The starting design is a 124-residue nanobody (VHH) with no well-defined position in models of its complex with the target, a DUF3892 domain-containing protein from Alkalibacterium.

Target sequence: MLLYATKIKMYPGCTDSLRCQDIESICLEGSNNKTYHLRETVHALLKYNPKTVAVKNEEKFFLEAATSPTGNPYVRTENHSKKSDPLLSLPRL

Starting nanobody: QVQLVESGGGLVQPGGSLRLSCAASGFTFEDYDMNWVRQPPGKGLEWVSAILWILGESYYADSVEGRFTIIRDNDKKMVYLQMTSLKTEDTAVYYCARVRGGDDDDSSVRYDPEGQGTQVTVSS

In silico complex, binder last:
Amino acid sequence: MLLYATKIKMYPGCTDSLRCQDIESICLEGSNNKTYHLRETVHALLKYNPKTVAVKNEEKFFLEAATSPTGNPYVRTENHSKKSDPLLSLPRL
Amino acid sequence: QVQLVESGGGLVQPGGSLRLSCAASGFTFEDYDMNWVRQPPGKGLEWVSAILWILGESYYADSVEGRFTIIRDNDKKMVYLQMTSLKTEDTAVYYCARVRGGDDDDSSVRYDPEGQGTQVTVSS
């Protein structure tokens, strides 16, 4: 089963942020419908089920669970660190 | 109109158990992740657990894993949180929550709890 991230929602005050750590929730699209999921939920999904969520664009970029320096769970694209992460290029609410 | 009504909280001693309930109405319950979040005294909201709409998979914050169990009943539109081995750090108001903005309306995505919550106090 493969899900696609299609949109992101940033925390209040972070709408223009270029940090994956400021993502509050992610819209996932699969076979049934599209729904928003908290970063903690997506982090937990990926921690136990790697390579199950990809960014929806021309290239398939898998997401991974990550932990901030202060211990907070978040989500980022595998192997993207400095330039714009494909996850951050998704439409924002 | 969406309603989420929490109940089952109370005063327990450390090591005790409680089962929280959340009655949901006003939306297509089975299409959404359901979450428990809590607000400790004087602090912000803290995510506790989620049960996904797909496959019924459940996930937990590290601080409660192994002690808490989230359960959903799509027929009754209910979410439960079975808490065991309670600690004083678990003292909080507990809310059930969903993230709005699925097939309904992306522009109104919300996380904020809708109900009054239910107080859990763990005290010797």

The structures are computed, and every effect on binding is a prediction drawn from them, not a measurement. Numbering is sequential along each chain and follows no antibody scheme. Residues belong to the binder unless identified as the target's. Each variant is made from and compared with the best design so far, called the template.

## Variant 1: A50I

Due to A50I, the predicted interaction is undermined. The change puts a bulky, branched side chain in place of a methyl group just before the second hypervariable loop, CDR2. Neither design settles into a definite position, so contacts cannot explain the difference. The starting design remains the template.

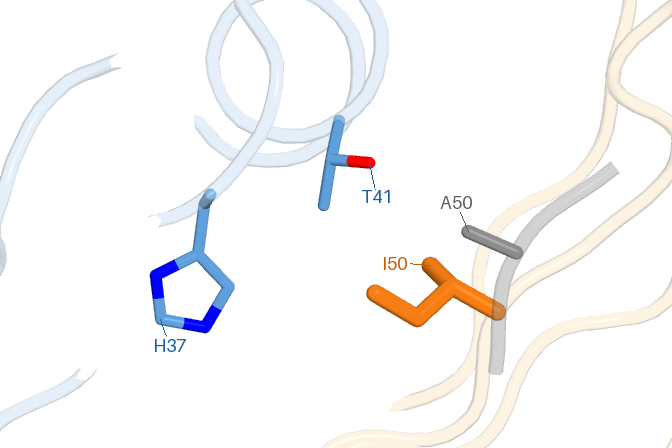
A50I with target H37 and T41, showing the old side chain in gray, the new one in orange and target residues in blue. These views use one predicted model apiece and draw its polar contacts as dashes; the text follows the consensus of the predictions, so the two can differ.

## Variant 2: W53P/G101Q/G102P/R110S

Were the binder to take on W53P/G101Q/G102P/R110S, the expected result would be an improvement in binding. A defined complex now emerges. In the long CDR3 loop, Q101 rests against target Y36, and P102 against target Y36 and L93. S110 lies on target E24, hydrogen-bonding to it through both backbone and side chain, and also bonds to target S25. P53, in CDR2, finds no consistent partner.

Replacing flexible glycines may stiffen CDR3 while adding contact surface, though this variant cannot apportion the credit. All four changes enter the template.

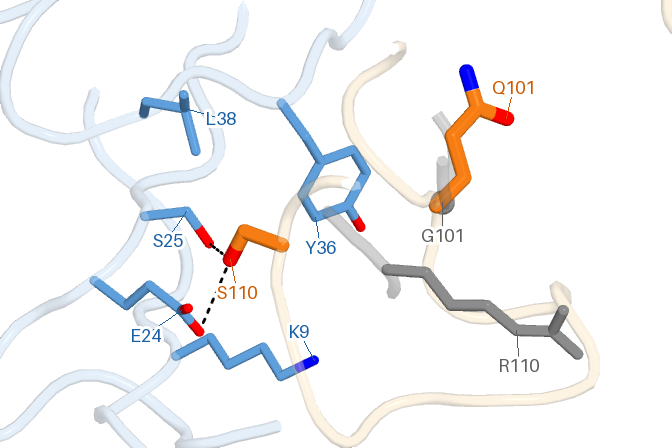
R110S and G101Q with target K9, E24, S25, Y36 and L38.

## Variant 3: V99L

V99L is a large loss for predicted binding. At the base of CDR3, valine sits against target Y36 and L38; with leucine, the binder can no longer be placed reliably. Both are hydrophobic, but leucine is longer and branches farther from the backbone, which suggests a site sensitive to shape. V99 stays.

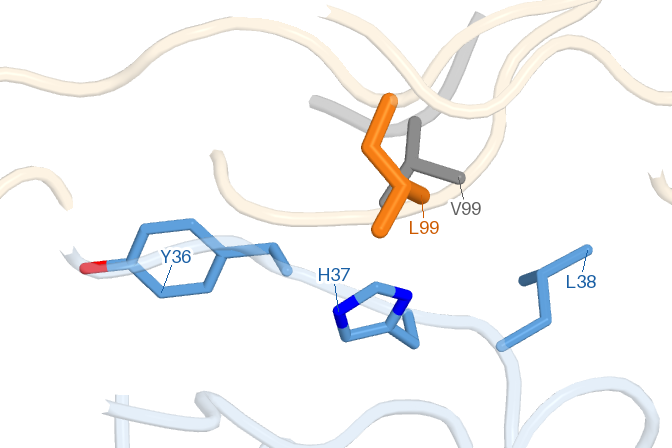
V99L with target Y36, H37 and L38.

## Variant 4: Y59R

Due to Y59R, the modeled interaction is severely undermined. Y59, on the strand following CDR2, lies against A44 and L45 of the target helix, and the arginine variant has no settled orientation. A flexible, charged side chain is probably a poor substitute for an aromatic ring on this nonpolar patch. The template keeps tyrosine.

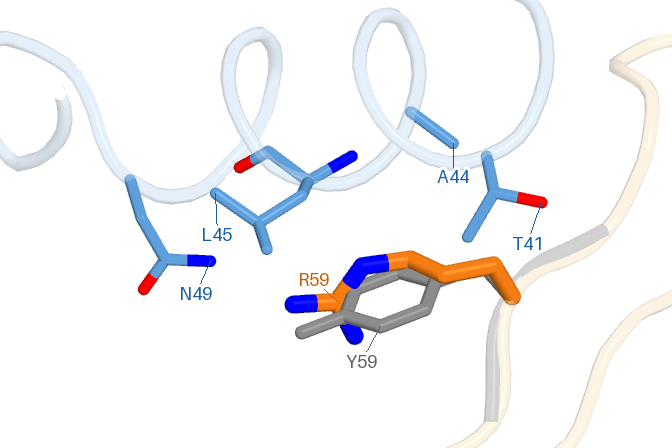
Y59R laid onto the template's pose, with target T41, A44, L45 and N49.

## Variant 5: D33G/N35T/S107D/S110T

Were the binder to adopt D33G/N35T/S107D/S110T, the predicted result would be a heavy loss of binding. In the template, D33 of CDR1 touches and hydrogen-bonds to target H37, N35 grazes target L38 and T41, S107 has no lasting contact, and S110 bonds to target E24 and S25.

The variant gives no dependable complex. Glycine removes the side chain that meets target H37, and threonine's extra methyl could crowd position 110, but neither effect is isolated. None of the changes is kept.

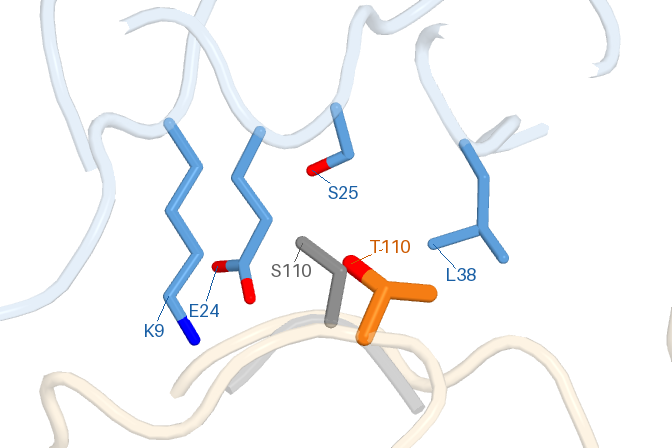
S110T laid onto the template's pose, with target K9, E24, S25 and L38.

## Variant 6: D33T/L52Q/Y59W/S110K

D33T/L52Q/Y59W/S110K is a major loss for computed binding. The changes span the interface: D33 and L52 meet target H37, Y59 covers target A44 and L45, and S110 bonds to target E24 and S25. Afterward the binder's position is uncertain. Lysine might seem a natural partner for target E24, but any such benefit fails to offset the combined changes in size and polarity. The template stands.

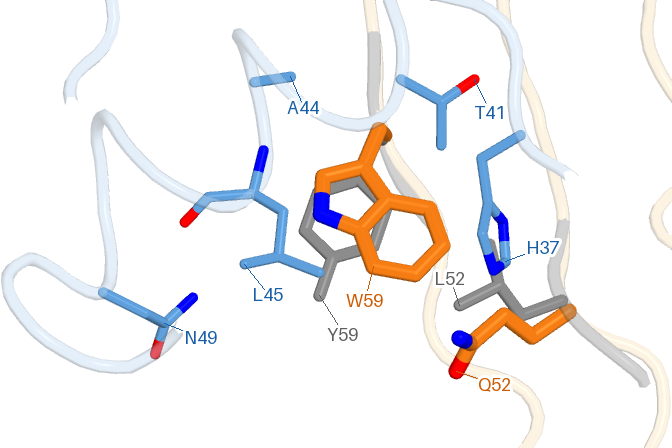
Y59W and L52Q laid onto the template's pose, with target H37, T41, A44, L45 and N49.

## Variant 7: Y59W

Due to Y59W alone, the predicted interaction is weakened, though less than in the preceding combination. Tyrosine's contact with target A44 and L45 gives way to a poorly defined complex. Aromatic character appears insufficient: tryptophan's larger double ring may not fit where tyrosine does. Y59 is retained.

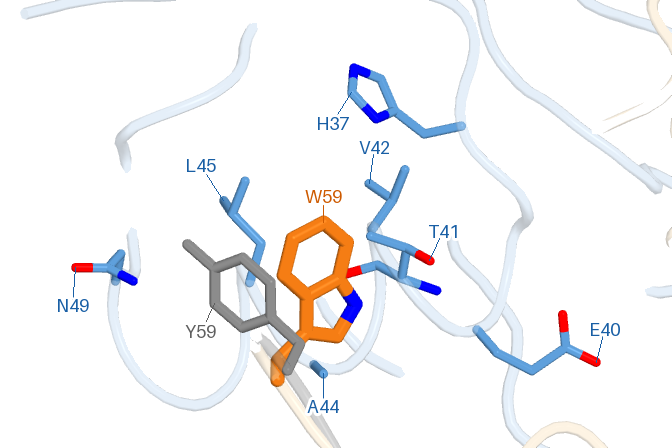
Y59W laid onto the template's pose, with target residues including T41, A44 and L45.

## Variant 8: P102G

Were the binder to take on P102G, a steep loss of binding would be expected. This reversal removes the ring that leans on target Y36 and L93, and the binder loses its defined placement. Proline thus matters in its own right, plausibly because it supplies nonpolar surface and also restrains the loop. It stays in the template.

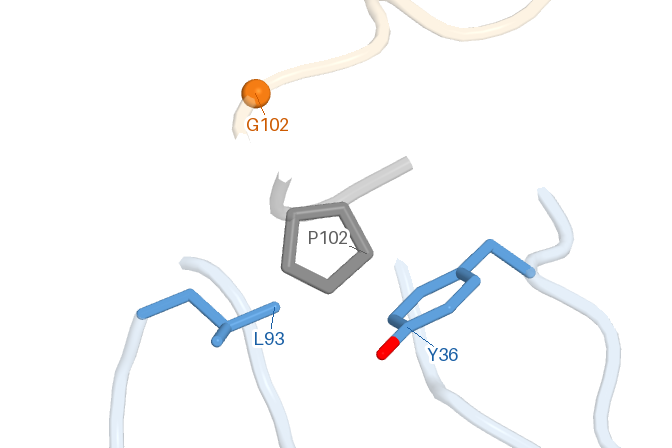
P102G laid onto the template's pose, with target Y36 and L93.

## Variant 9: I54D

I54D is a large gain for predicted binding. Neither residue at this CDR2 position holds a steady contact with the target, and the differences appear elsewhere. Q101 gains contact with target T35 and a hydrogen bond to the backbone of target Y36. Meanwhile V99 leaves target Y36, and S110 gives up its bond to target S25.

Aspartate may suit an exposed loop better than isoleucine and let the binder settle differently, but no direct contact explains the gain. I54D is carried forward.

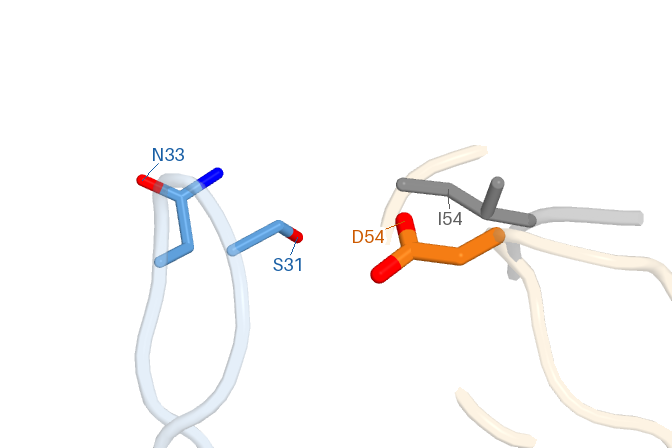
I54D with target S31 and N33.

## Variant 10: A50T/Y59M/V99W/Q101I

Due to A50T/Y59M/V99W/Q101I, the computed interaction is badly undermined. In the template, A50 touches target T41, Y59 covers target A44 and L45, V99 meets target L38, and Q101 engages target T35 and Y36. The variant has no clear placement. Tryptophan may overfill position 99, and isoleucine cannot make glutamine's side-chain hydrogen bond, but the individual costs are unknown. The set is discarded.

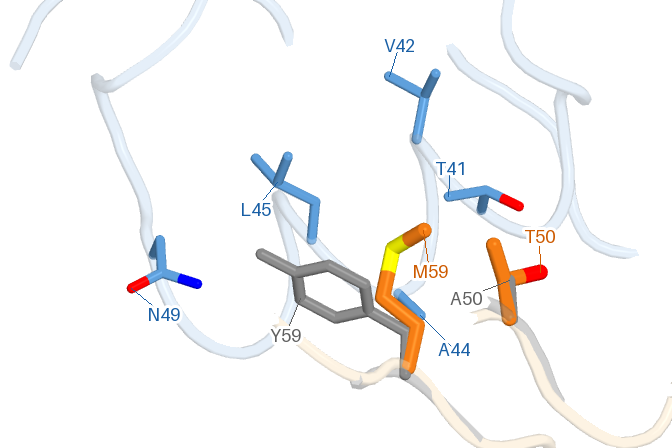
Y59M and A50T laid onto the template's pose, with target T41, V42, A44, L45 and N49.

## Variant 11: Q101N

Were the binder to acquire Q101N, the predicted result would be a loss of binding. Glutamine lies along target T35 and Y36 and bonds to the latter's backbone, whereas asparagine maintains no contact. The amide group is the same but the chain is one methylene shorter, so reach is the likely problem. V99 regains target Y36 without making up the difference, and Q101 stays.

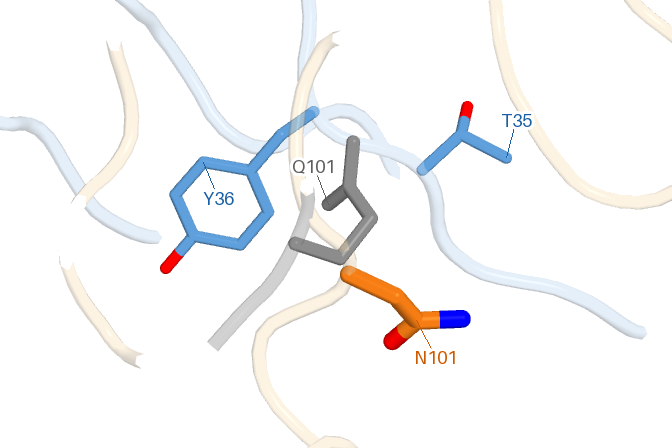
Q101N with target T35 and Y36.

## Variant 12: Y59N

Y59N is a severe loss for modeled binding. The complex remains defined, but asparagine touches target A44 without reaching target L45. A50 also parts from target T41 and L52 from target H37, while V109 picks up target S25. The tyrosine ring seems both to cover the helix and to help seat neighboring binder residues. The template is unchanged.

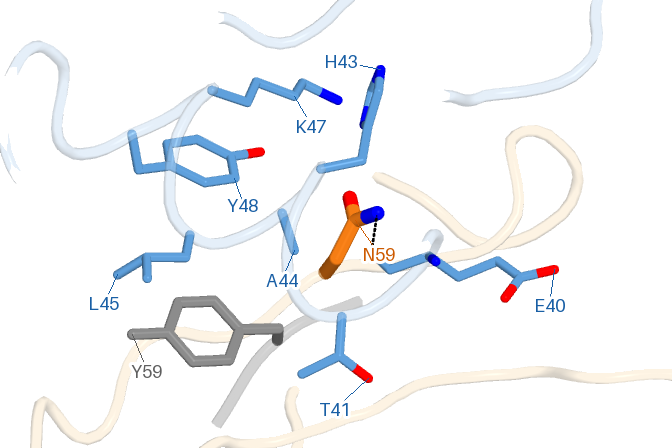
Y59N with target residues including T41, A44, L45 and Y48.

## Variant 13: Y111G

Due to Y111G, the predicted interaction is reinforced. Tyrosine, late in CDR3, presses against target L38, which glycine only brushes, and no new contact accounts for the improvement. Removing the ring may relieve crowding, or glycine may allow a more comfortable backbone conformation. Y111G joins the template.

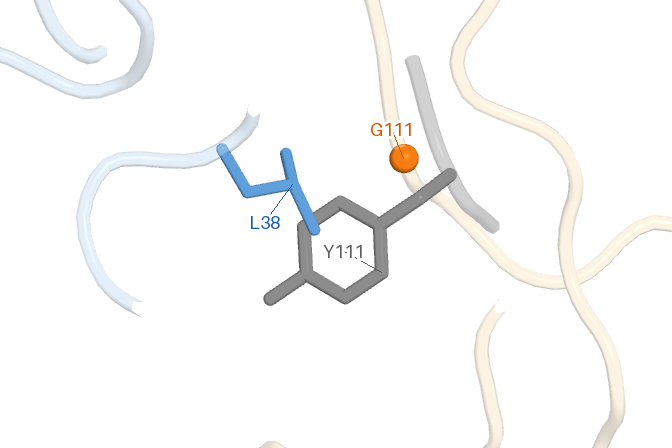
Y111G with target L38.

## Variant 14: Y59L

Were the binder to take on Y59L, the expected result would be a large loss of binding. Leucine keeps the contacts with target A44 and L45 and adds target T41. Nearby, N35 gains a hydrogen bond to target T41, and W47 meets target A44.

Across the interface, however, Q101 loses its hold on target T35 and Y36, including the backbone hydrogen bond. The smaller side chain may draw the binder toward the helix at the expense of the strand. Y59 is kept.

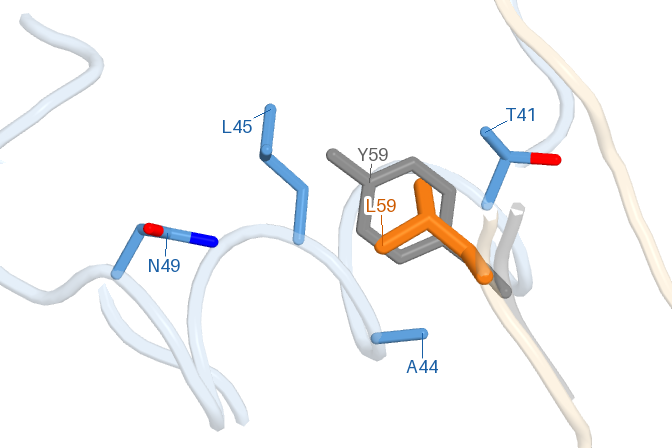
Y59L with target T41, A44, L45 and N49.

## Variant 15: P53V/P102A/G111Y/D112A

P53V/P102A/G111Y/D112A is a heavy loss for predicted binding, and the complex becomes ill-defined. P53 and D112 have no regular target partners, although they may shape their loops. P102A removes the ring that meets target Y36 and L93, and G111Y restores bulk beside target L38. Earlier variants make these last two changes plausible causes, without establishing either here. The template stands.

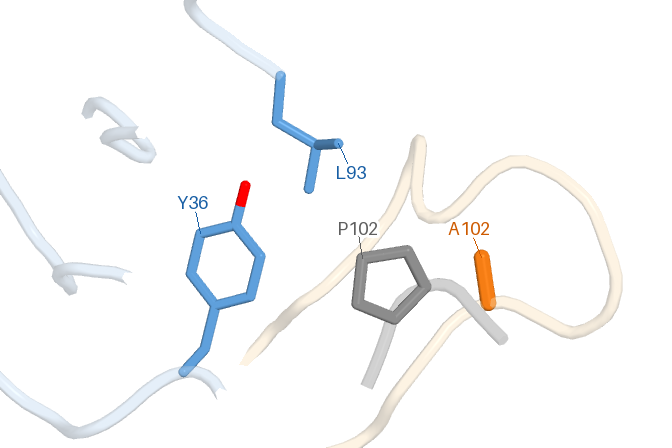
P102A laid onto the template's pose, with target Y36 and L93.

## Variant 16: Y59T

Due to Y59T, the modeled interaction is greatly undermined. With the ring gone from target A44 and L45, the binder finds no reliable position. Threonine retains a hydroxyl, but its short, branched side chain probably cannot span the same surface. The change is not kept.

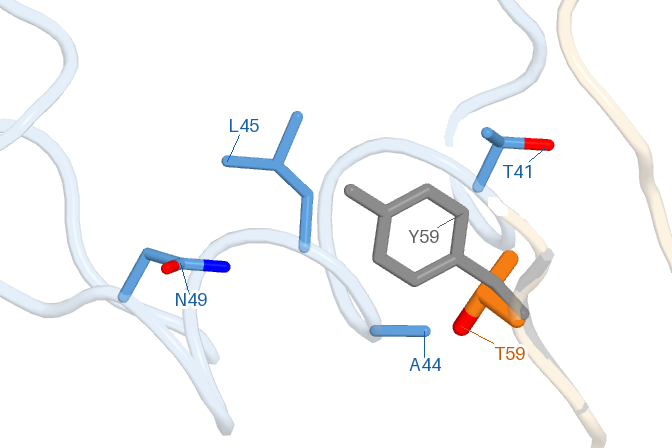
Y59T laid onto the template's pose, with target T41, A44, L45 and N49.

## Variant 17: D33T

Were the binder to adopt D33T alone, the predicted result would be a sharp loss of binding. Aspartate lies against target H37 and hydrogen-bonds to it; with threonine, the whole arrangement becomes uncertain. A neutral hydroxyl apparently cannot replace the carboxylate as a partner for this histidine, whether because of charge or geometry. D33 remains.

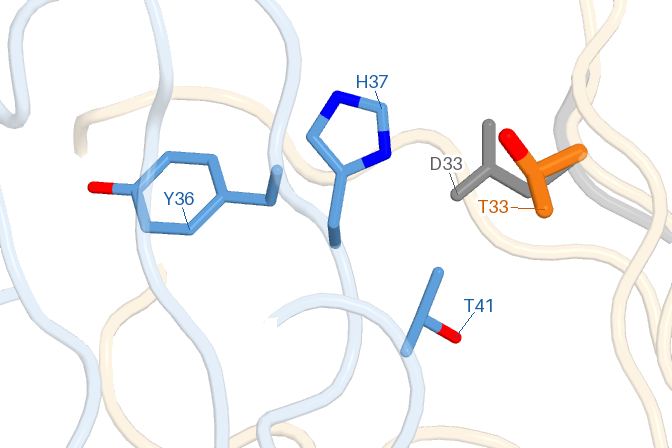
D33T laid onto the template's pose, with target Y36, H37 and T41.

## What the predictions favor

The best design overall is variant 13, which carries W53P/I54D/G101Q/G102P/R110S/Y111G. It is predicted to bind far better than the starting nanobody, and its interface is modeled with moderate confidence.

Final nanobody: QVQLVESGGGLVQPGGSLRLSCAASGFTFEDYDMNWVRQPPGKGLEWVSAILPDLGESYYADSVEGRFTIIRDNDKKMVYLQMTSLKTEDTAVYYCARVRQPDDDDSSVSGDPEGQGTQVTVSS

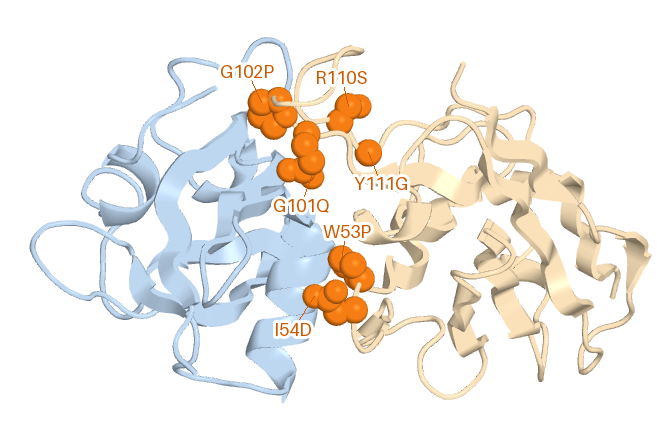
The whole final complex, with the target in pale blue, the binder in pale orange and side chains that differ from the start as orange spheres.

The predictions favor a binder that holds the target's helix and the preceding strand together. On the helix side, tyrosine at 59 covers target A44 and L45 and outperforms arginine, tryptophan, asparagine, leucine and threonine. A small A50 meets target T41, and W47 lies on target E40 and T41. D62 forms a salt bridge with target K47, and E65 a hydrogen bond with target Y48, though positions 47, 62 and 65 are untested.

On the strand side, the models prefer aspartate at 33 for target H37, which L52 also touches, and compact valine at 99 for target L38. They favor glutamine at 101, long enough to reach the backbone of target Y36, and proline at 102 against target Y36 and L93. V109, also untested, shares that patch and meets target K9, bonding to it through its own backbone. The early bonds from S110 are not among the final design's main contacts.

Aspartate at 54 and glycine at 111 are favored despite making little or no contact. The changes to avoid are replacing Y59 or D33, enlarging A50 or V99, shortening Q101 and returning P102 to glycine, along with any that buy contact on the helix by releasing the strand.